The target was a helix-turn-helix domain-containing protein from Enterobacteriaceae.

Target sequence: MRDLDPVLITRADIQNMLGGISRTTFYRMRQRWKREGTPFPEPVNDIMPPKGGTLYRHKEVMAFFKAKGYL

Starting minibinder sequence: SATAILNRFFEQSDDNVEALFRGDERALRRYQRQVRRAFRRLLRHGTPEDREILLTQVDYAASFASGEARAALERLARELRRQ

Predicted starting complex, target first:
């Protein structure tokens, strides 16, 4: 039996997962991760973004956070 | 501050994403004006990283556009990165 996790999550969801950081703080973190040679996963661009903003693949985001040691 | 400039840009531009996805030319021109205004302010009050945050968002917006609108946004981002 498979858990029903969302396939896609929004930028706002990610901000909440990171402790409620601001949108600009999240973008600054992405720039830092890029400079470190570990860029944040690419957004989804073939679906109209909902409220909450840019969509990302949930599994990719979780794998990224695991690789960073946040999980 | 650069944070305030970026926040204002994001607030102003959020309504344009759906219209850009549909190819609305008025939304394209409005978005371009908002980008140029924010970029000028970030030249005075921001860092190169702040400006790259803005321009990365322009790259993302271009990914939703097609045809001439995509080309226009790509040209805008290239132009501003040279400065």
């Amino acid at each position: 039996m498979r858990d029903l996790d969302p396939v896609l999550i929004t930028r706002a969801d990610i901000q909440n997962m990171l402790g409620g950081i601001s949108r600009t703080t999240f973008y600054r973190m992405r720039q830092r991760w890029k400079r470190e040679g570990t860029p944040f996963p690419e957004p989804v661009n073939d679906i109209m973004p909902p409220k909450g903003g840019t969509l990302y693949r949930h599994k990719e985001v979780m794998a990224f956070f695991k690789a960073k040691g946040y999980l | 501050s650069a944070t305030a400039i970026l926040n204002r840009f994001f607030e102003q531009s959020d309504d344009n994403v759906e219209a850009l996805f549909r190819g609305d030319e008025r939304a394209l021109r409005r978005y371009q004006r908002q980008v140029r205004r924010a970029f000028r302010r970030l030249l005075r009050h921001g860092t190169p990283e702040d400006r790259e945050i803005l321009l990365t968002q322009v790259d993302y917006a271009a990914s939703f556009a097609s045809g001439e609108a995509r080309a226009a946004l790509e040209r805008l981002a290239r132009e501003l990165r040279r400065q």

All structures and binding effects described here were predicted by computation, and none was measured experimentally.

## Variant 1: D14F

The starting design served as the first parent sequence, meaning the best design so far. D14F replaced Asp14 in binder helix 1, which formed a salt bridge with target Arg23. The prediction flagged it as probably binding more loosely than the parent sequence. No reliable binding arrangement emerged, plausibly because phenylalanine cannot pair with the arginine's positive charge.

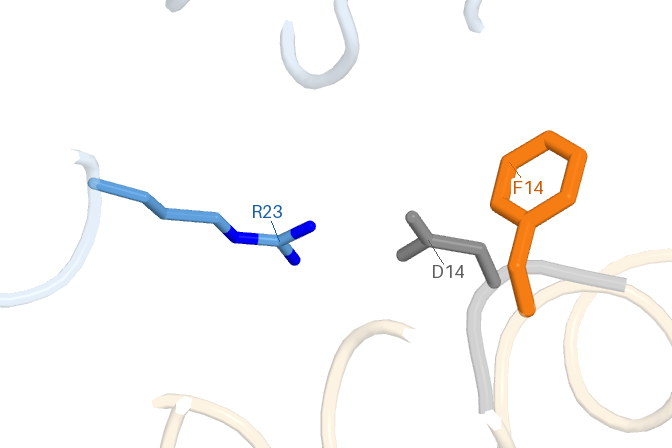
D14F overlaid on the parent's pose, with the old side chain in gray, the new one in orange and target Arg23 in blue. These views use one predicted model apiece and draw its polar contacts as dashes; the text goes by what most predictions agree on, which may be fewer bonds.

## Variant 2: F10A

F10A removed the ring of Phe10 in binder helix 1, which lay against target Arg23 and Tyr27. With this substitution, predicted binding suffered. The binder could not be placed with confidence, suggesting that a methyl group was too small to cover these residues.

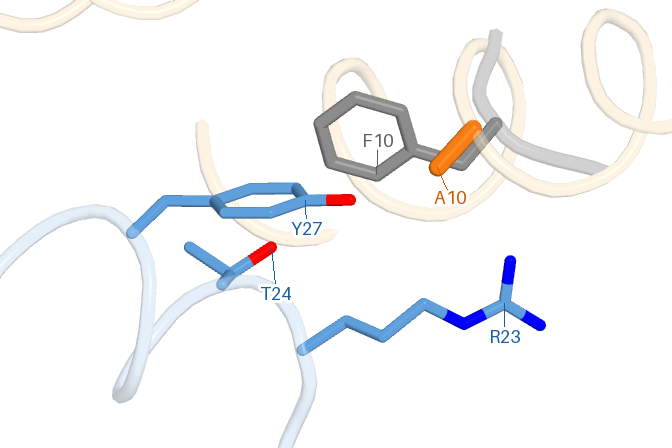
F10A with target Arg23, Thr24 and Tyr27.

## Variant 3: Y60F

Y60F removed the hydroxyl from Tyr60 in binder helix 3, a residue resting on target Pro43 and Thr54. Assessed against the target, the variant showed essentially no change in predicted affinity and was not adopted. Phe60 touched the same residues, so the hydroxyl appeared dispensable.

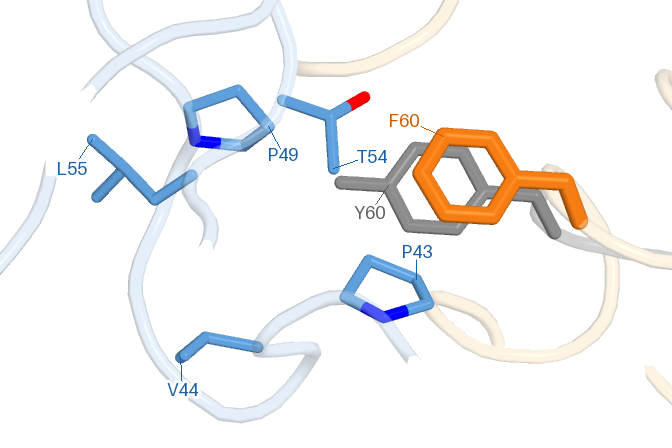
Y60F with nearby target residues, including Pro43, Pro49 and Thr54.

## Variant 4: N7Y

N7Y replaced Asn7 in binder helix 1, which hydrogen-bonded to target Thr24. Modelling marked the variant as probably a looser binder than the parent sequence. Its position on the target was uncertain. The bulky ring may have fitted poorly where a smaller polar group had met the threonine.

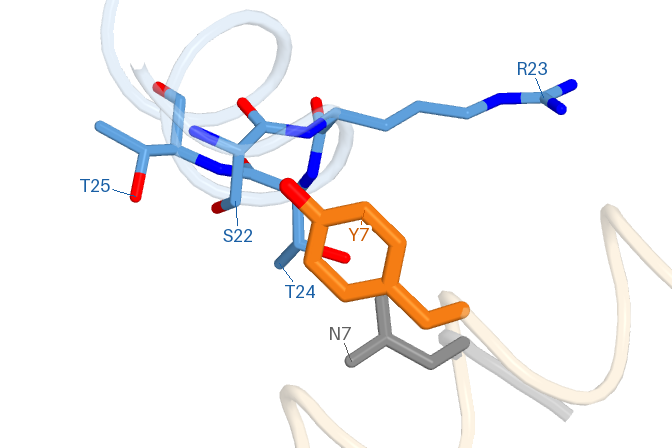
N7Y overlaid on the parent's pose, with target Ser22, Arg23, Thr24 and Thr25.

## Variant 5: Y60N

Y60N put a short amide in place of the binder ring that contacted target Pro43 and Thr54. In this case, computed binding weakened. No dependable model of the complex resulted. Since phenylalanine had been tolerated, the loss of nonpolar bulk was the likely cause.

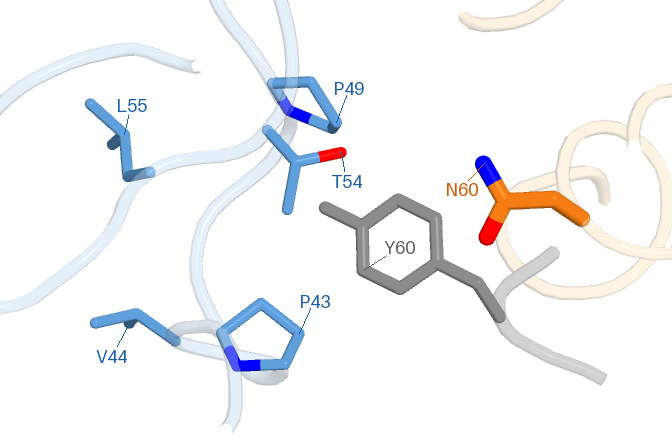
Y60N with target residues including Pro43, Pro49 and Thr54.

## Variant 6: L6G

L6G removed the side chain of Leu6 in binder helix 1, which only grazed target Thr24. Evaluation against the target gave a loss in predicted affinity, leaving the starting design as the parent sequence. The binding geometry was unresolved. So slight a contact hardly explained the loss, although glycine may have destabilized the helix.

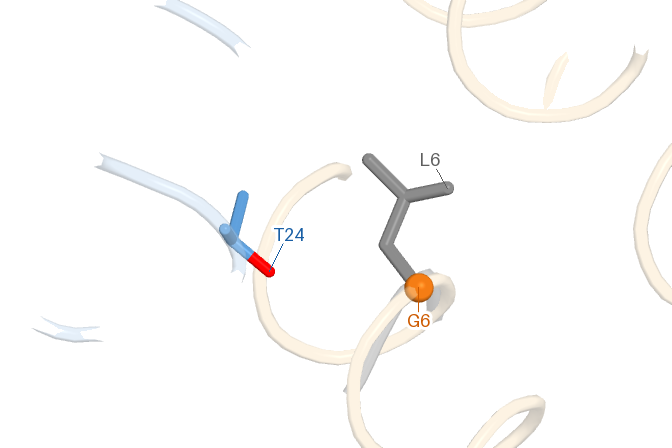
L6G overlaid on the parent's pose, with target Thr24.

## Variant 7: F64W

F64W enlarged the aromatic side chain of Phe64 in binder helix 3, which sat against target loop residues Asn45 and Pro49. The variant was flagged as probably far tighter in predicted binding than the parent sequence, and F64W was carried forward.

Trp64 kept those contacts and also reached target Asp46, Ile47 and Met48. Elsewhere, binder Leu6 settled against target Thr24, while binder Val17, Glu18 and Glu49 lost their respective contacts with target Pro49, Met48 and Arg35. Broader coverage of the loop probably helped in this sequence background, though the accompanying shifts may also have contributed.

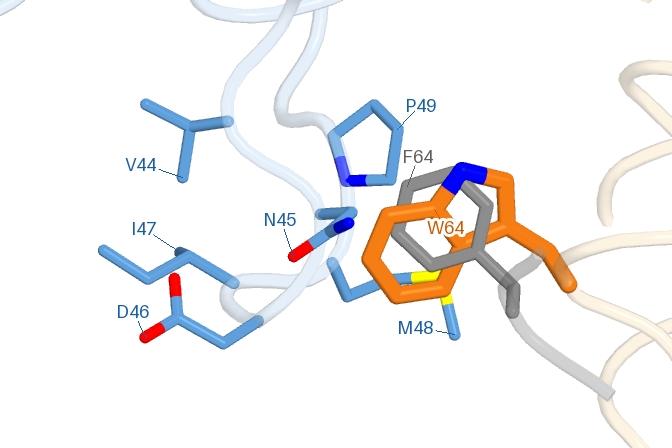
F64W with the target loop from Val44 to Pro49.

## Variant 8: E52A

E52A shortened Glu52 in binder helix 3, which made only marginal contact with target Gln31. Predicted binding was essentially unaffected, and the parent sequence was retained. Ala52 likewise just brushed Gln31, suggesting that the carboxylate had added little at this edge of the interface.

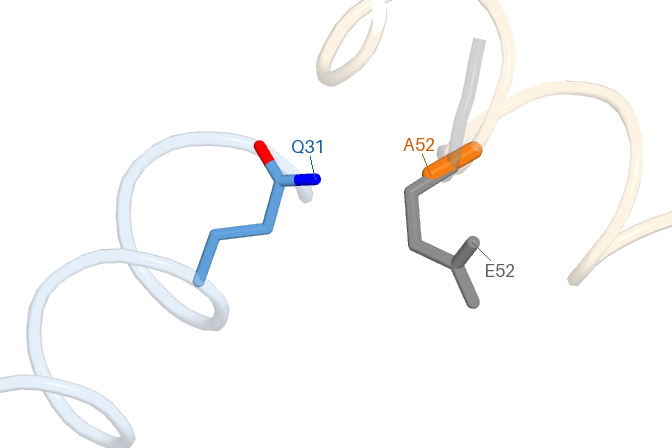
E52A with target Gln31.

## Variant 9: N7E

N7E exchanged binder Asn7, the hydrogen-bonding partner of target Thr24, for a longer, acidic residue. Assessed against the target, the variant showed a gain in predicted affinity and became the parent sequence. Glu7 hydrogen-bonded to the backbone of Thr24 as well as to its side chain. Backbone NH groups near the start of a helix often lack partners, which may explain why a carboxylate suited this site.

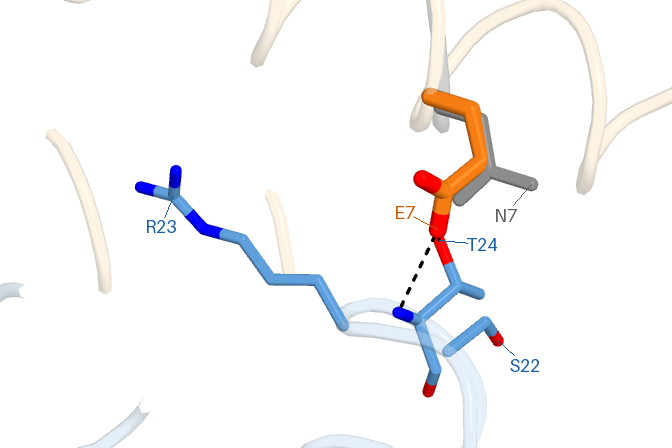
N7E with target Ser22, Arg23 and Thr24.

## Variant 10: L6M

L6M replaced binder Leu6, which now rested on target Thr24, with an unbranched, more flexible residue. The prediction pointed to probably looser binding than that of the parent sequence, so leucine was kept. Met6 still contacted Thr24, and binder Glu49 regained its salt bridge with target Arg35. These contacts did not account for the loss.

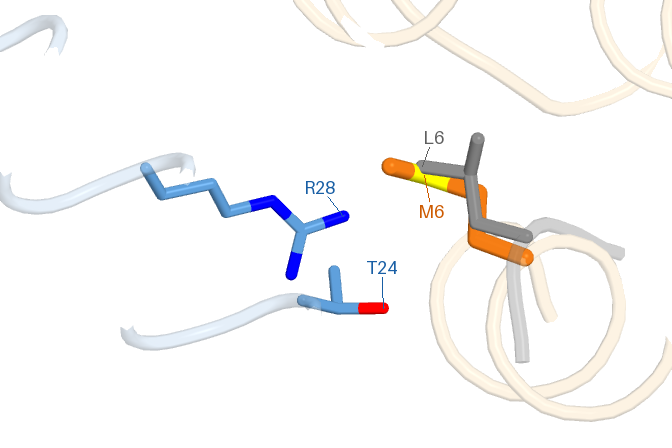
L6M with target Thr24 and Arg28.

## Variant 11: E18Y/Y60M

E18Y/Y60M altered binder helices 1 and 3 together. Glu18 had lightly touched target Lys51, while Tyr60 by now lay against target Pro49 and Thr54 and hydrogen-bonded to the latter. With this pair, predicted binding improved, and both substitutions were carried forward.

Tyr18 rested against target Pro49 and Pro50 and hydrogen-bonded to the Pro50 backbone. Met60 retained only the packing against Thr54, and binder Gln57 gained a hydrogen bond to target Arg23. Aromatic rings pair well with prolines, making Tyr18 a plausible contributor, but this variant did not separate the two substitutions.

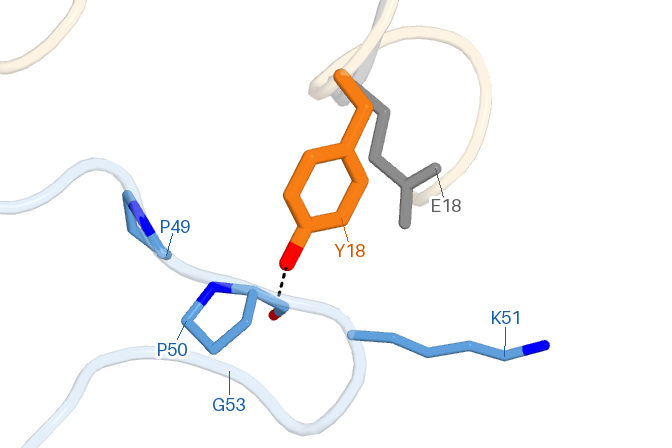
E18Y with target Pro49, Pro50, Lys51 and Gly53.

## Variant 12: E7Q/W64H

E7Q/W64H replaced binder Glu7, which hydrogen-bonded to target Thr24, and binder Trp64, which spanned the target loop from Asn45 to Pro49. Evaluation gave a large loss in predicted affinity, and neither substitution was kept. Gln7 scarcely reached Thr24, His64 contacted only Asn45 and Pro49, and binder Thr3 no longer lay against Thr24. The lost hydrogen bonds, the smaller and more polar ring, or both could have been responsible.

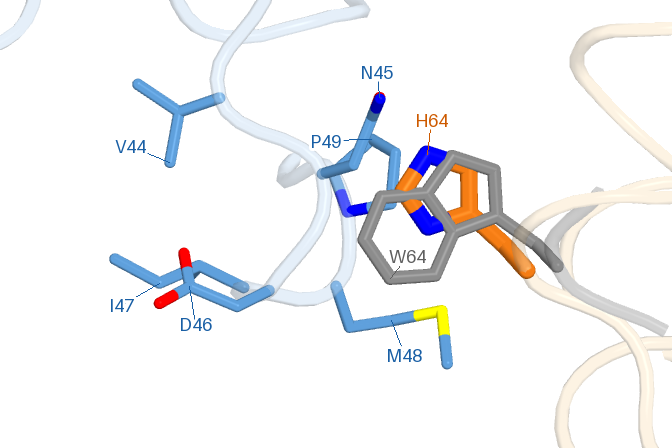
W64H with the target loop from Val44 to Pro49.

## Variant 13: Y18L

Y18L replaced binder Tyr18, which covered target Pro49 and Pro50 and hydrogen-bonded to the Pro50 backbone. Modelling flagged it as probably a far looser binder than the parent sequence. Leu18 made only glancing contact with Pro49, and the hydrogen bond from binder Gln57 to target Arg23 disappeared. Hydrophobicity alone seemed insufficient here, as leucine offered neither tyrosine's flat ring nor its hydroxyl.

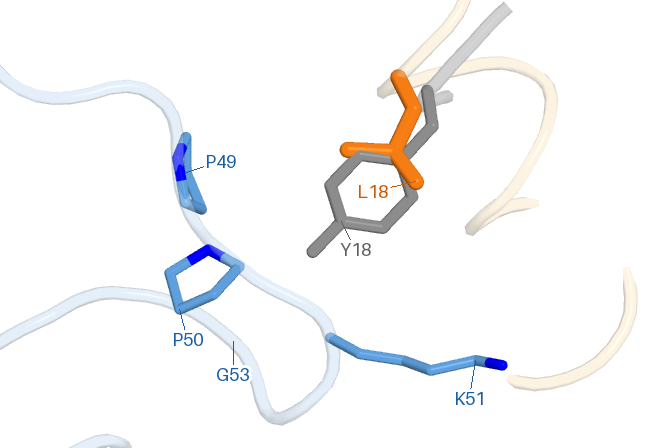
Y18L with target Pro49, Pro50, Lys51 and Gly53.

## Variant 14: L6A/E49A

L6A/E49A shortened binder Leu6, which contacted target Thr24, and Glu49 in binder helix 3, which made a backbone hydrogen bond to target Gln31. With these substitutions, predicted binding suffered severely. Neither alanine kept a consistent target contact, and the binder sat differently on the target. The loss was in line with the earlier sensitivity of position 6, but could not be assigned to either substitution alone.

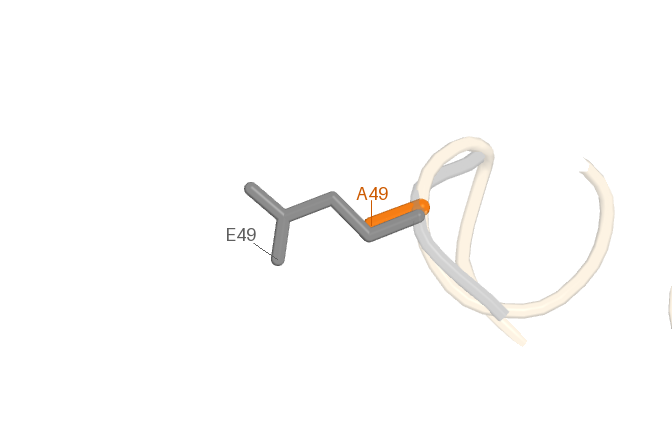
E49A with the parent binder overlaid on the new pose and no target residue close enough to be drawn.

## Variant 15: E7Y

E7Y placed tyrosine where binder Glu7 hydrogen-bonded to the side chain and backbone of target Thr24. Assessed against the target, the variant showed a large drop in computed affinity. No convincing binding arrangement was found. As with N7Y, the ring was probably too bulky to reproduce the polar contacts at this site.

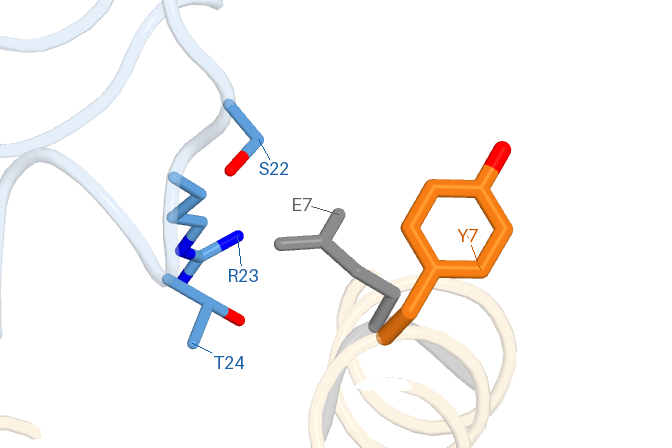
E7Y with target Ser22, Arg23 and Thr24.

## Variant 16: W64F

W64F restored the starting residue at binder position 64, where tryptophan contacted the target loop from Asn45 to Pro49. The prediction marked the variant as probably binding more tightly than the parent sequence, and the substitution was carried forward.

Phe64 now touched target Met48 and Thr54 in addition to its original partners, Asn45 and Pro49. The contacts alone did not explain why the earlier preference for tryptophan reversed. The binder had since acquired N7E/E18Y/Y60M, however, and replacing Tyr60, one helical turn away, with the slimmer methionine may have let phenylalanine fit the loop better.

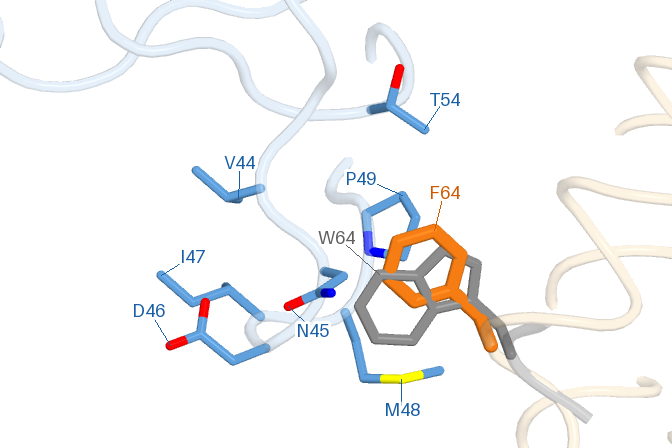
W64F with target residues including Asn45, Met48, Pro49 and Thr54.

## Variant 17: F10G/Y18E

F10G/Y18E removed two rings from binder helix 1: Phe10, which contacted target Arg23 and Tyr27, and Tyr18, which engaged target Pro49 and Pro50. For this pair, predicted binding deteriorated sharply. The binder had no well-defined position on the target. Both substitutions probably contributed, since replacing either ring alone had already been unfavorable, and glycine may also have weakened the helix.

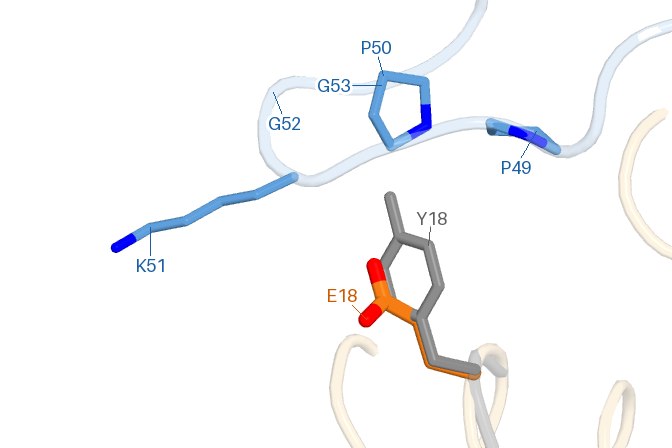
Y18E overlaid on the parent's pose, with the target loop from Pro49 to Gly53.

## Variant 18: F10T

F10T introduced a small, polar, branched residue where binder Phe10 lay against target Arg23 and Tyr27. Evaluation against the target gave a large loss in predicted affinity. The complex could not be modelled reliably. Like alanine, threonine probably lacked the broad surface needed to cover the arginine and tyrosine side chains.

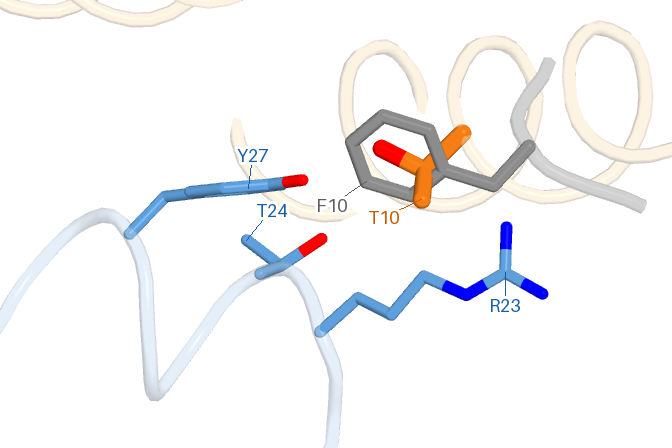
F10T with target Arg23, Thr24 and Tyr27.

## Variant 19: T3E/I53W

T3E/I53W changed Thr3 in binder helix 1, which touched target Thr24 and hydrogen-bonded to target Arg28, and Ile53 in binder helix 3, which nestled against target Tyr27, Arg28 and Gln31. Modelling flagged the pair as probably binding far more loosely than the parent sequence, which was retained. No trustworthy placement of the binder emerged. Tryptophan may have overfilled the space occupied by isoleucine, or glutamate may have disrupted the threonine's contacts, but neither substitution was tested alone.

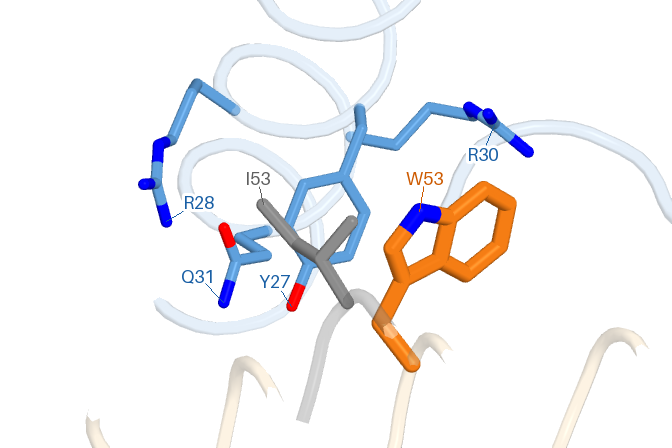
I53W with target Tyr27, Arg28, Arg30 and Gln31.

## Final design and target preferences

Variant 16 was the best design overall. It differed from the start by N7E/E18Y/Y60M, was predicted to bind far better, and had a confidently modelled interface.

Final sequence: SATAILERFFEQSDDNVYALFRGDERALRRYQRQVRRAFRRLLRHGTPEDREILLTQVDMAASFASGEARAALERLARELRRQ

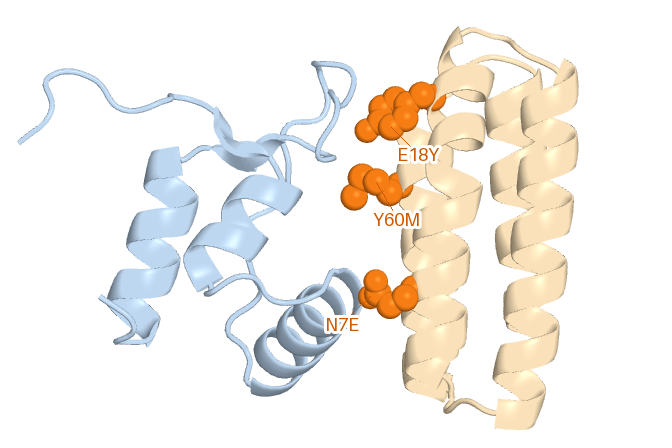
The final complex, with the target in pale blue, the binder in pale orange and side chains that differ from the start as orange spheres.

Against the target's helical surface, the predictions favored a binder with glutamate at position 7 to hydrogen-bond with target Thr24, phenylalanine at 10 to cover target Arg23 and Tyr27, aspartate at 14 to pair with Arg23, and leucine at 6 beside Thr24. Binder Thr3 and Asp50 engaged target Arg28, and binder Glu49, Ile53 and Gln57 completed the contacts from target Tyr27 to Gln31, although none of these five was varied individually. Binder position 52 tolerated alanine.

Against the target's loop, the predictions favored tyrosine at binder position 18 for target Pro49 and Pro50, and a sizeable, mostly nonpolar side chain at 60 for target Thr54. Binder Phe21, never varied, contacted target Met48 and Pro49. Binder position 64 was best served by a hydrophobic aromatic ring whose preferred size depended on context: tryptophan in the starting background and phenylalanine in the final one.

The predictions argued against small residues at binder position 10, tyrosine at 7, phenylalanine at 14, leucine at 18, asparagine at 60, and glycine or methionine at 6. Overall, they favored acidic partners for target Arg23 and Thr24, combined with aromatic and nonpolar packing over target Tyr27 and the proline-rich loop.